Interviewer: The target is a CRISPR type III-associated protein domain-containing protein: MTKVKKNPYEPYRFLLQALDPIHVGTGGYRLGRVDLSIVREPGTNLPKLPGTGISGAARYYSALTYGKIVCAGQGIKDASGDGHCGDPQCPICYTFGSLNIKKGKETDKKGEETVAMAGTVRIFDARLLLFPVSSMAGPVWLTSPEVLSDVIANFKIDDLAKEVKANSQEIEVLAGNEFNGFEYLNLGWLMVKINPDHKKLDKLLEENEKWKDITSKLPEHVKPKIIVVPDSIFSLVVNSNLEVRTSVSIDPSTGAAREGALFTYEAIPRGTIFWLDVVENDYRNVNASDSPFPVKYKFKRNEIDTNEELPEPWNKPIDVVKTGLKMMEFLGVGGMNTRGFGRVKLLGSTPEVNEDAKS

The starting design is a 79-residue minibinder: MEKLIRLVLFEWGGKIVVIEFFEKGGKIFADLYFLNEEEAKKLIKKYKKKFPEFFKEVKELIKENPEKYKDELLLSKFI

A model of the two together, with the target as the first chain:
């Protein structure tokens, strides 16, 4: 009577680090003039990487890796064939979804059922976790109680928030043992007082398993330089320490010449660490035969014998996403308009997705 | 004619991933190959002859900022 059903829902959390300054504009044609600003979270005014941009890049890069570039686009807008294949057995369209406006209502059920096919993953915005600023002690990585409460479960934000202060006379922050001997520190232009109890930050956070998991994935030089600042100070320092860059140069890798106009734009600094949620909802995998997975080989473009293996097999939609995220380290975020800028390194995930370097 | 505008190389799964970008008729085309070292050397040697200005510009970029162009650093082993 009652059938045991497979639960298709699996949440994943990825950590990413900027290797370059990152500029992702506000989007839309009305903002296509000189774009001096980056996309921000409305409530906190903190810069972010929009999930739509990350999803577009991940789709493009996974399609490129698979060798089926036709499925890298946004969808079919005309008869040119510049869109998705729409085949539910295509791992790219299965993962990210497809639109096929040109398909009629005809009855070929083998991959023809695709006026719109919802994807099996959702990629959310990448949000700040740790923001680098310069100091007299070298670079440090800032976070705040509210940022931490968004990232780690069962977190007592009030206990942490009590230990940091911001008023008209003084700004007090929490830092670890590497700041023993500092009473004050500059965070860029801003002078702050370091709480003299250099063990308090670890004491408040060390018993949290999610925090331990996060810090285990960080570069070793980052973890000891984490500083917790008040929430009001975090937004102020982040927004005042964005890189402002001037572009007049010709990008030698593209060979494109620009008009001689100078413009300035904001960029998220190198070393910034983001967290990104991706939800896998494999709703189409009711029976094993309904899935294109596992996928071990590149797409065969022709009948010539080329059984090229993927560097890692794809067993689930999330593996396709991970491939796309891995490629962002080399090709950048934001697709082709940010070449030479905007590289982002995948530090790890929870739960862990297959990694070629660990096997 | 086609114009080579970007070439990215990195190691993955015991192979060399080569990603090439060409501009043709105002459109950009990309392709990705999994090559062994010998195959990658052949490809780079061919493109060095066919697109000498591209490789001249790449060498200058790598000198100015080696860490930013670490995928081009792997390419520099084949130049």
């Amino acid at each position: 009577m009652t059938k045991v059903k497979k639960n298709p829902y699996e949440p994943y959390r990825f950590l990413l680090q900027a290797l370059d300054p990152i500029h992702v504009g506000t989007g839309g044609y009305r903002l296509g003039r000189v774009d001096l600003s980056i996309v921000r979270e409305p409530g906190t005014n903190l810069p972010k990487l929009p999930g739509t941009g990350i999803s577009g890049a991940a789709r493009y890069y996974s399609a490129l890796t698979y060798g089926k570039i036709v499925c890298a686009g946004q969808g079919i807008k005309d008869a040119s064939g510049d869109g998705h294949c729409g085949d539910p057995q295509c791992p790219i369209c299965y993962t990210f979804g497809s639109l096929n406006i040109k398909k009629g209502k005809e009855t070929d059920k083998k991959g023809e059922e695709t006026v719109a096919m919802a994807g099996t993953v959702r990629i959310f915005d990448a949000r700040l976790l740790l923001f680098p600023v310069s100091s007299m002690a070298g670079p440090v990585w800032l976070t705040s109680p509210e940022v931490l409460s968004d990232v780690i479960a069962n977190f007592k934000i009030d206990d942490l928030a009590k230990e940091v202060k911001a008023n008209s006379q003084e700004i007090e922050v929490l830092a670890g043992n590497e700041f023993n001997g500092f009473e004050y520190l500059n965070l860029g232009w801003l002078m702050v007082k370091i709480n003299p109890d250099h063990k308090k930050l670890d004491k408040l956070l060390e018993e949290n398993e999610k925090w331990k998991d996060i810090t285990s994935k960080l570069p070793e030089h980052v973890k000891p330089k984490i500083i917790v600042v008040p929430d009001s100070i975090f937004s102020l320092v982040v927004n005042s320490n964005l890189e402002v860059r001037t572009s007049v140069s010709i990008d030698p890798s593209t060979g494109a010449a620009r008009e001689g106009a100078l413009f300035t734009y904001e960029a998220i600094p190198r070393g910034t660490i983001f967290w990104l949620d991706v939800v896998e909802n494999d709703y189409r995998n009711v029976n094993a035969s309904d899935s294109p997975f596992p996928v071990k080989y590149k797409f065969k473009r022709n009948e010539i014998d080329t059984n090229e293996e993927l560097p890692e097999p794809w067993n689930k939609p999330i593996d396709v996403v991970k491939t796309g995220l891995k490629m962002m380290e080399f090709l950048g975020v934001g697709g082709m308009n940010t070449r030479g800028f905007g590289r982002v390194k995948l530090l790890g995930s929870t739960p862990e997705v297959n990694e070629d370097a660990k096997s | 004619m086609e114009k080579l505008i970007r070439l990215v190389l990195f190691e993955w799964g015991g192979k060399i991933v080569v990603i090439e970008f060409f501009e043709k008729g105002g459109k950009i085309f990309a392709d990705l190959y999994f090559l062994n070292e010998e195959e990658a050397k052949k490809l780079i040697k061919k493109y060095k002859k066919k697109f000498p200005e591209f490789f001249k510009e790449v060498k200058e970029l790598i000198k100015e900022n080696p860490e930013k162009y670490k995928d081009e650093l792997l390419l520099s082993k084949f130049i």

Where does it sit?

Designer: Its strands lie against a largely hydrophobic patch on the target's helices, bordered by loops rich in charged residues. Every structure and change in binding here is computed, and none is confirmed by measurement.

Interviewer: The first round puts tryptophan in place of Ile19, which touches target Leu331, and isoleucine in place of Asp71, which has no steady contact. Would this outcompete the start?

Designer: No, it is predicted to lose badly. No reliable bound arrangement emerges. Tryptophan may be too bulky, but the two mutations cannot be separated.

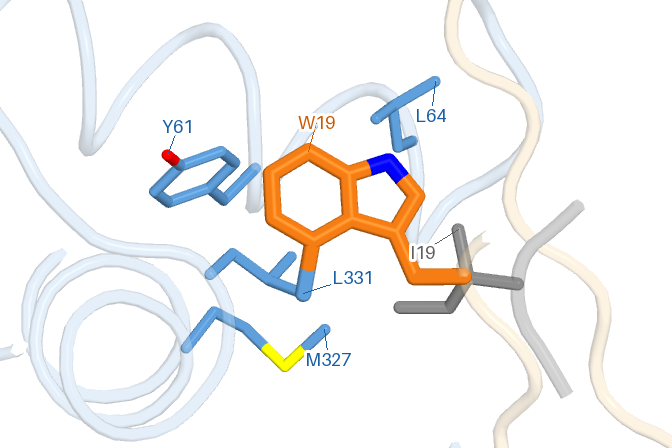
Tryptophan (orange) in place of Ile19 (gray), with target Tyr61, Leu64, Met327 and Leu331 (blue). The close-ups each come from a single predicted structure, whose polar contacts are dashed; the text follows the consensus of the predictions, so the two can differ.

Interviewer: Back on the starting design, the third strand gets proline in place of Ala30 and glutamate in place of Asp31. Both old residues graze target Leu64, and Ala30 also target Tyr60. Is binding enhanced?

Designer: Yes, predicted binding is enhanced, and both carry forward. Pro30 rests against target Leu64 and Ile69, while Glu31 forms a salt bridge with target Arg301. The ring probably adds hydrophobic surface and the longer acid adds reach; either could explain the gain.

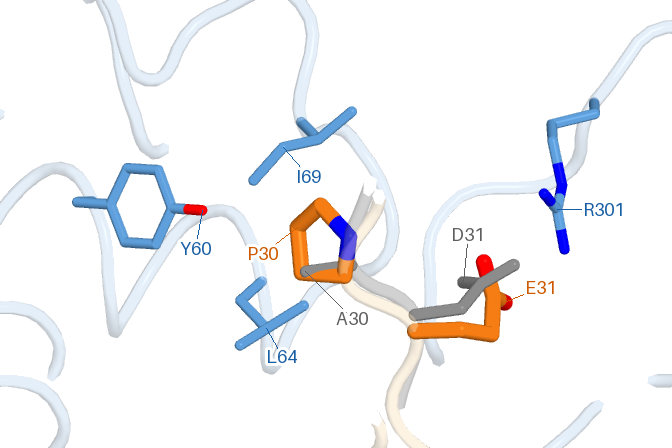
Proline and glutamate in place of Ala30 and Asp31, with target Tyr60, Leu64, Ile69 and Arg301.

Interviewer: Binder Arg6 lies against target Leu331 and hydrogen-bonds to its backbone. Does tryptophan in its place strengthen the hold?

Designer: No, modelled binding weakens, so arginine stays. Trp6 touches target Leu331, Arg339 and Gly340 but lacks that hydrogen bond, which may matter more than added surface.

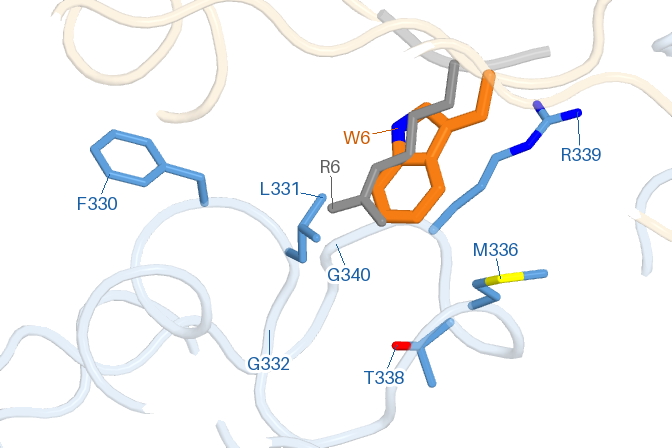
Tryptophan in place of Arg6, with target Leu331, Arg339 and Gly340.

Interviewer: In a binder loop, Glu72 forms a salt bridge with target Arg343, and Leu73 touches target Phe330. With histidine and alanine in their respective places, is affinity gained or lost?

Designer: Neither, by prediction, and the pair is not kept. Neither new residue holds a contact, but the binder shifts, gaining hydrogen bonds from Trp12 to target Glu312 and, through backbone, from Phe34 to target Glu308. These may compensate.

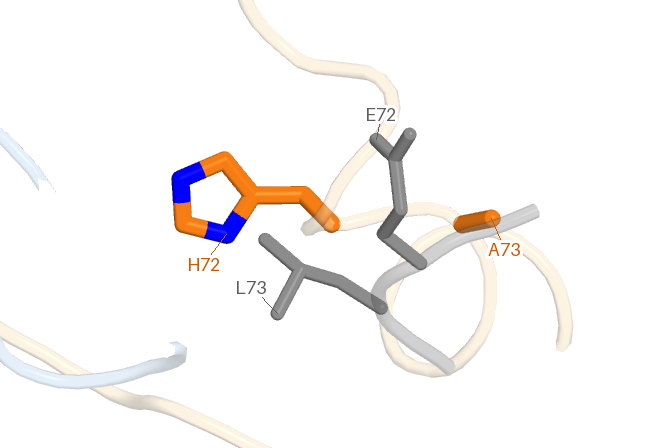
Histidine and alanine in place of Glu72 and Leu73, with the old binder overlaid on the new pose.

Interviewer: Next come tyrosine in place of Phe10, which contacts target Met327 and Phe330, and tryptophan in place of Glu72, the partner of target Arg343. Would this beat the best design so far?

Designer: No, it is expected to lose by a wide margin. Tyr10 keeps both contacts, but Trp72 finds none, and the binder moves, taking Phe21 off target Leu331. A hydroxyl in hydrophobic surroundings or a bulky loop residue could be responsible.

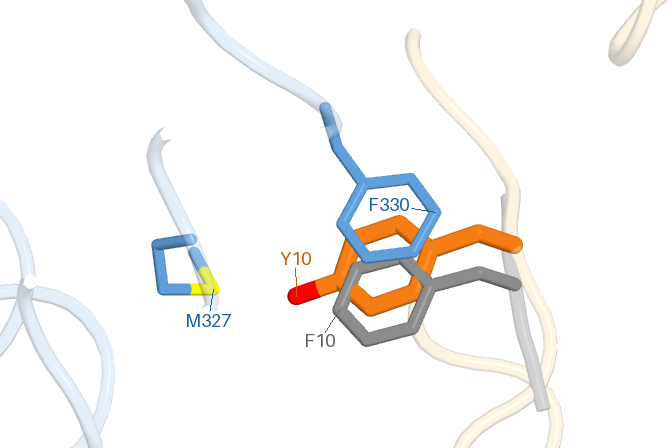
Tyrosine in place of Phe10, with target Met327 and Phe330.

Interviewer: Binder Leu32 touches target Leu64 and makes a backbone hydrogen bond with target Lys298. Does valine in its place enhance binding?

Designer: No, computed binding is essentially unaltered, and leucine stays. Val32 contacts target Leu64 and Thr65 and keeps the hydrogen bond, so a smaller hydrophobic side chain seems adequate.

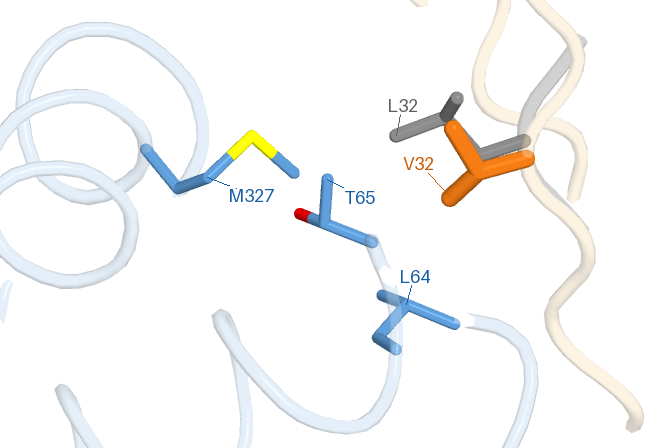
Valine in place of Leu32, with target Leu64, Thr65 and Met327.

Interviewer: Binder Trp12 nestles among target Thr65, Pro311, Thr323 and Lys326. Does arginine in its place tighten the grip?

Designer: No, predicted binding gets far weaker. Arg12 retains only target Lys326, bringing two positive charges together. Lost ring packing and repulsion probably both contribute.

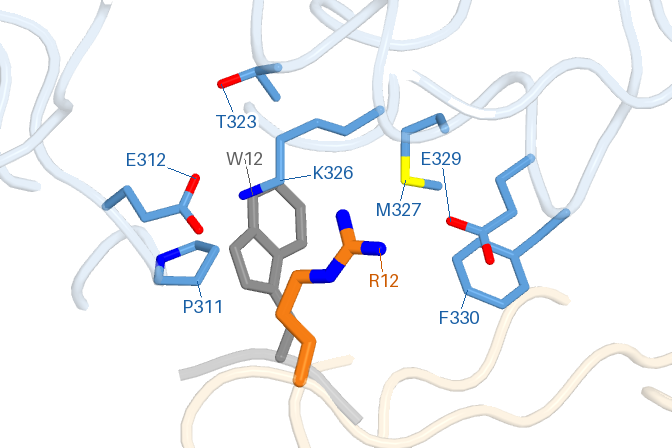
Arginine in place of Trp12, with target Pro311, Thr323 and Lys326.

Interviewer: Consider leucine in place of Phe10, which lies on target Met327 and Phe330, and arginine in place of Lys68, which pairs with target Asp20 beside the positively charged target Arg343. Does affinity rise or fall?

Designer: Predicted affinity falls. Leu10 loses target Met327. Arg68 keeps the salt bridge, touches target Phe341 and gains backbone hydrogen bonds with target Gly340 and Arg343. That points toward the missing aromatic ring, though neither mutation is isolated.

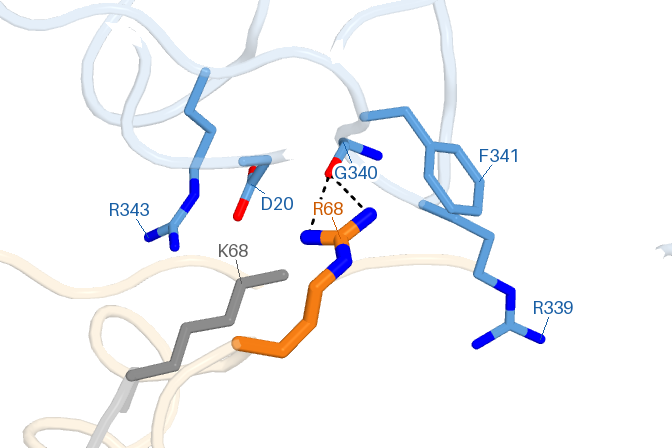
Arginine in place of Lys68, with target Asp20, Gly340, Phe341 and Arg343.

Interviewer: The binder's loop residue Lys70 has no lasting target contact. Would proline in its place outcompete the best design so far?

Designer: Yes, the prediction is that it would, and it carries forward. Pro70 leans on target Arg343, whose salt bridge with binder Glu72 disappears, and binder Trp12 gains a hydrogen bond to target Glu312. Proline may steady the loop while removing a positive charge near that arginine.

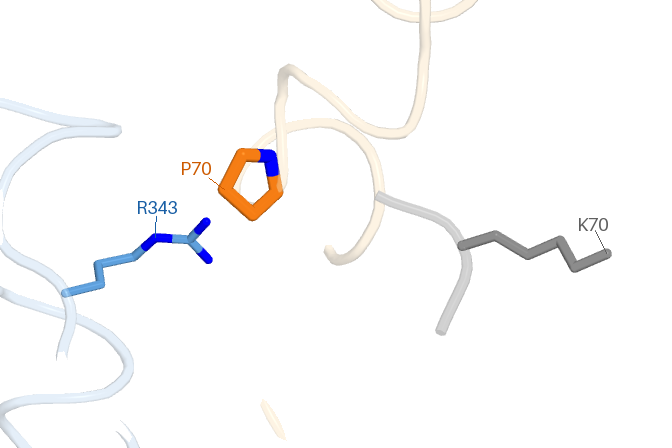
Proline in place of Lys70, with target Arg343 and the old binder overlaid on the new pose.

Interviewer: Now take glycine in place of Lys15, which touches target Glu309 and Pro311, and threonine in place of Leu61, which brushes target Arg339. Is binding enhanced?

Designer: No, it is modelled as essentially unchanged, so neither is kept. Both positions lose contact, while binder Val17 reaches target Pro311 and binder Ile19 reaches target Met327, perhaps offsetting the loss.

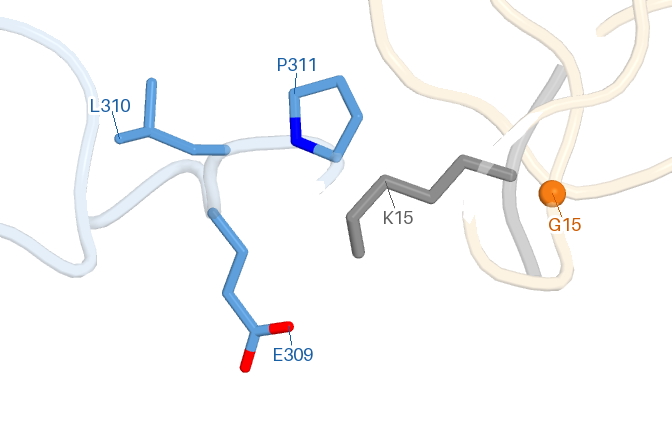
Glycine in place of Lys15, with target Glu309, Leu310 and Pro311.

Interviewer: Binder Arg6 now only skims target Phe330 and Leu331. Does tyrosine in its place strengthen binding?

Designer: No, binding is predicted to weaken. Tyr6 skims the same residues, so the contacts do not explain the loss.

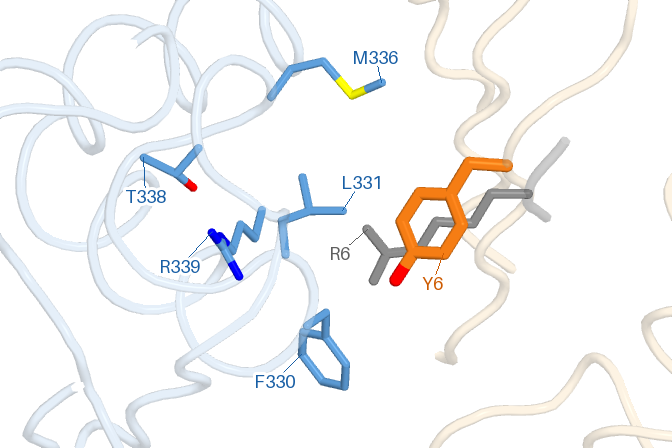
Tyrosine in place of Arg6, with target Phe330 and Leu331.

Interviewer: What about valine in place of Ile19, against target Leu331, and methionine in place of Leu32, against target Leu64 and Thr65? Is affinity lost or gained?

Designer: It gains predicted affinity, and both carry forward. Those contacts persist, as does the backbone bond with target Lys298. Binder Val8 adds target Phe330, and binder Trp12 adds target Thr65 and Met327. A smaller residue and a more flexible one may together let the sheet settle closer.

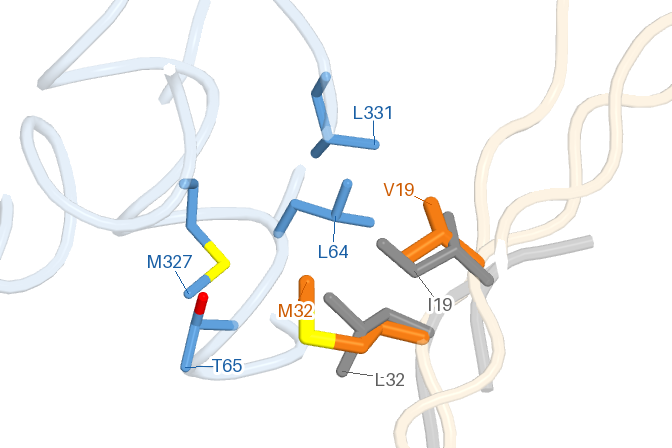
Methionine and valine in place of Leu32 and Ile19, with target Leu64, Thr65, Met327 and Leu331.

Interviewer: This round puts proline in place of Glu20, which has no stable contact, and tyrosine in place of Lys68, now grazing target Phe341 and Arg343. Would it outcompete the best design so far?

Designer: No, it is expected to lose. Tyr68 hydrogen-bonds to target Arg245 and Pro20 stays out of contact, but binder Glu31 loses its salt bridge, and Trp12 and Phe34 lose some packing. Proline may distort the second strand, although tyrosine could share the blame.

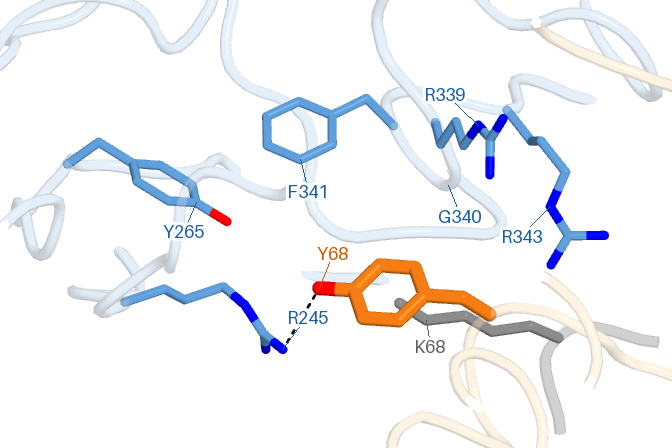
Tyrosine in place of Lys68, with target Arg245, Phe341 and Arg343.

Interviewer: Glu60, on the binder's second helix, has no steady target partner. Does lysine in its place strengthen the hold?

Designer: No, computed binding stays roughly where it was, and glutamate remains. The binder shifts, but Lys60 also finds no partner, which probably explains why reversing the charge matters little.

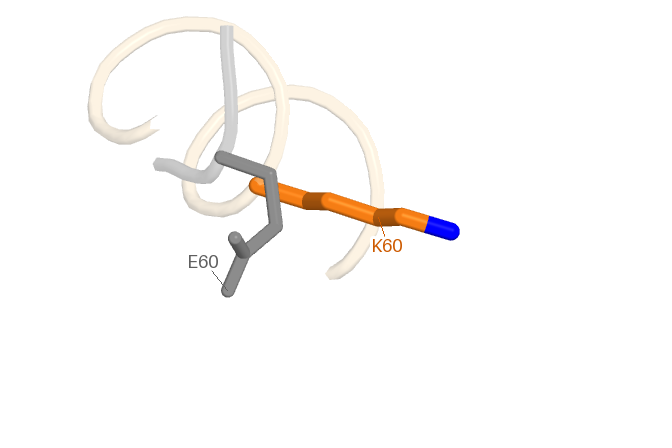
Lysine in place of Glu60, with no target residue close enough to draw.

Interviewer: Binder Trp12 now contacts target Thr65, Pro311, Thr323, Lys326 and Met327, and hydrogen-bonds to target Glu312. Does glutamine in its place gain or lose affinity?

Designer: It loses a great deal of predicted affinity. Gln12 merely brushes target Pro311, Lys326 and Met327. Because glutamine is neutral, this suggests that losing the large ring is costly even without charge repulsion.

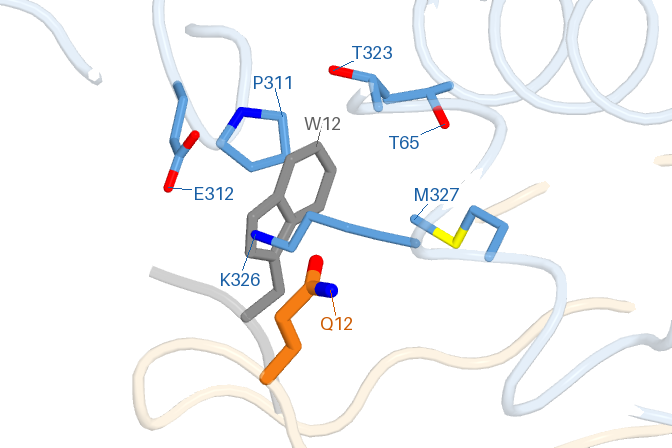
Glutamine in place of Trp12, with target Thr65, Pro311, Glu312, Thr323, Lys326 and Met327.

Interviewer: Which design is best overall?

Designer: The one carrying Val19, Pro30, Glu31, Met32 and Pro70, predicted to bind far better than the start: MEKLIRLVLFEWGGKIVVVEFFEKGGKIFPEMYFLNEEEAKKLIKKYKKKFPEFFKEVKELIKENPEKYPDELLLSKFI

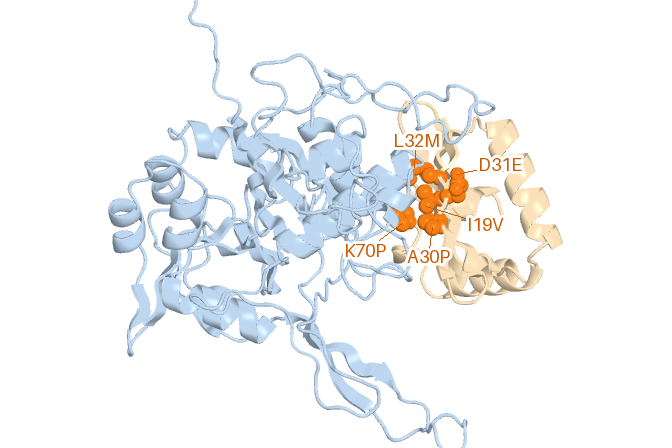
The final complex, with the target pale blue, the binder pale orange and changed side chains as orange spheres.

Interviewer: What does this target want from a binder?

Designer: The predictions favor a hydrophobic sheet face anchored by Trp12, between target Pro311 and Lys326, and probably by Phe10 on target Met327 and Phe330. Around these, they favor small Val19 on target Leu331 together with flexible Met32 on target Leu64, and Pro30 on target Ile69 together with acidic Glu31 reaching target Arg301. Binder Val8 and Phe34 also carry contacts, but neither is varied.

At the edge, they prefer Arg6 to aromatic replacements, and Pro70 to lysine beside target Arg343. They disfavor arginine or glutamine at binder position 12 and, less certainly because the mutations come in pairs, bulk at 19, proline at 20, and tyrosine or leucine at 10.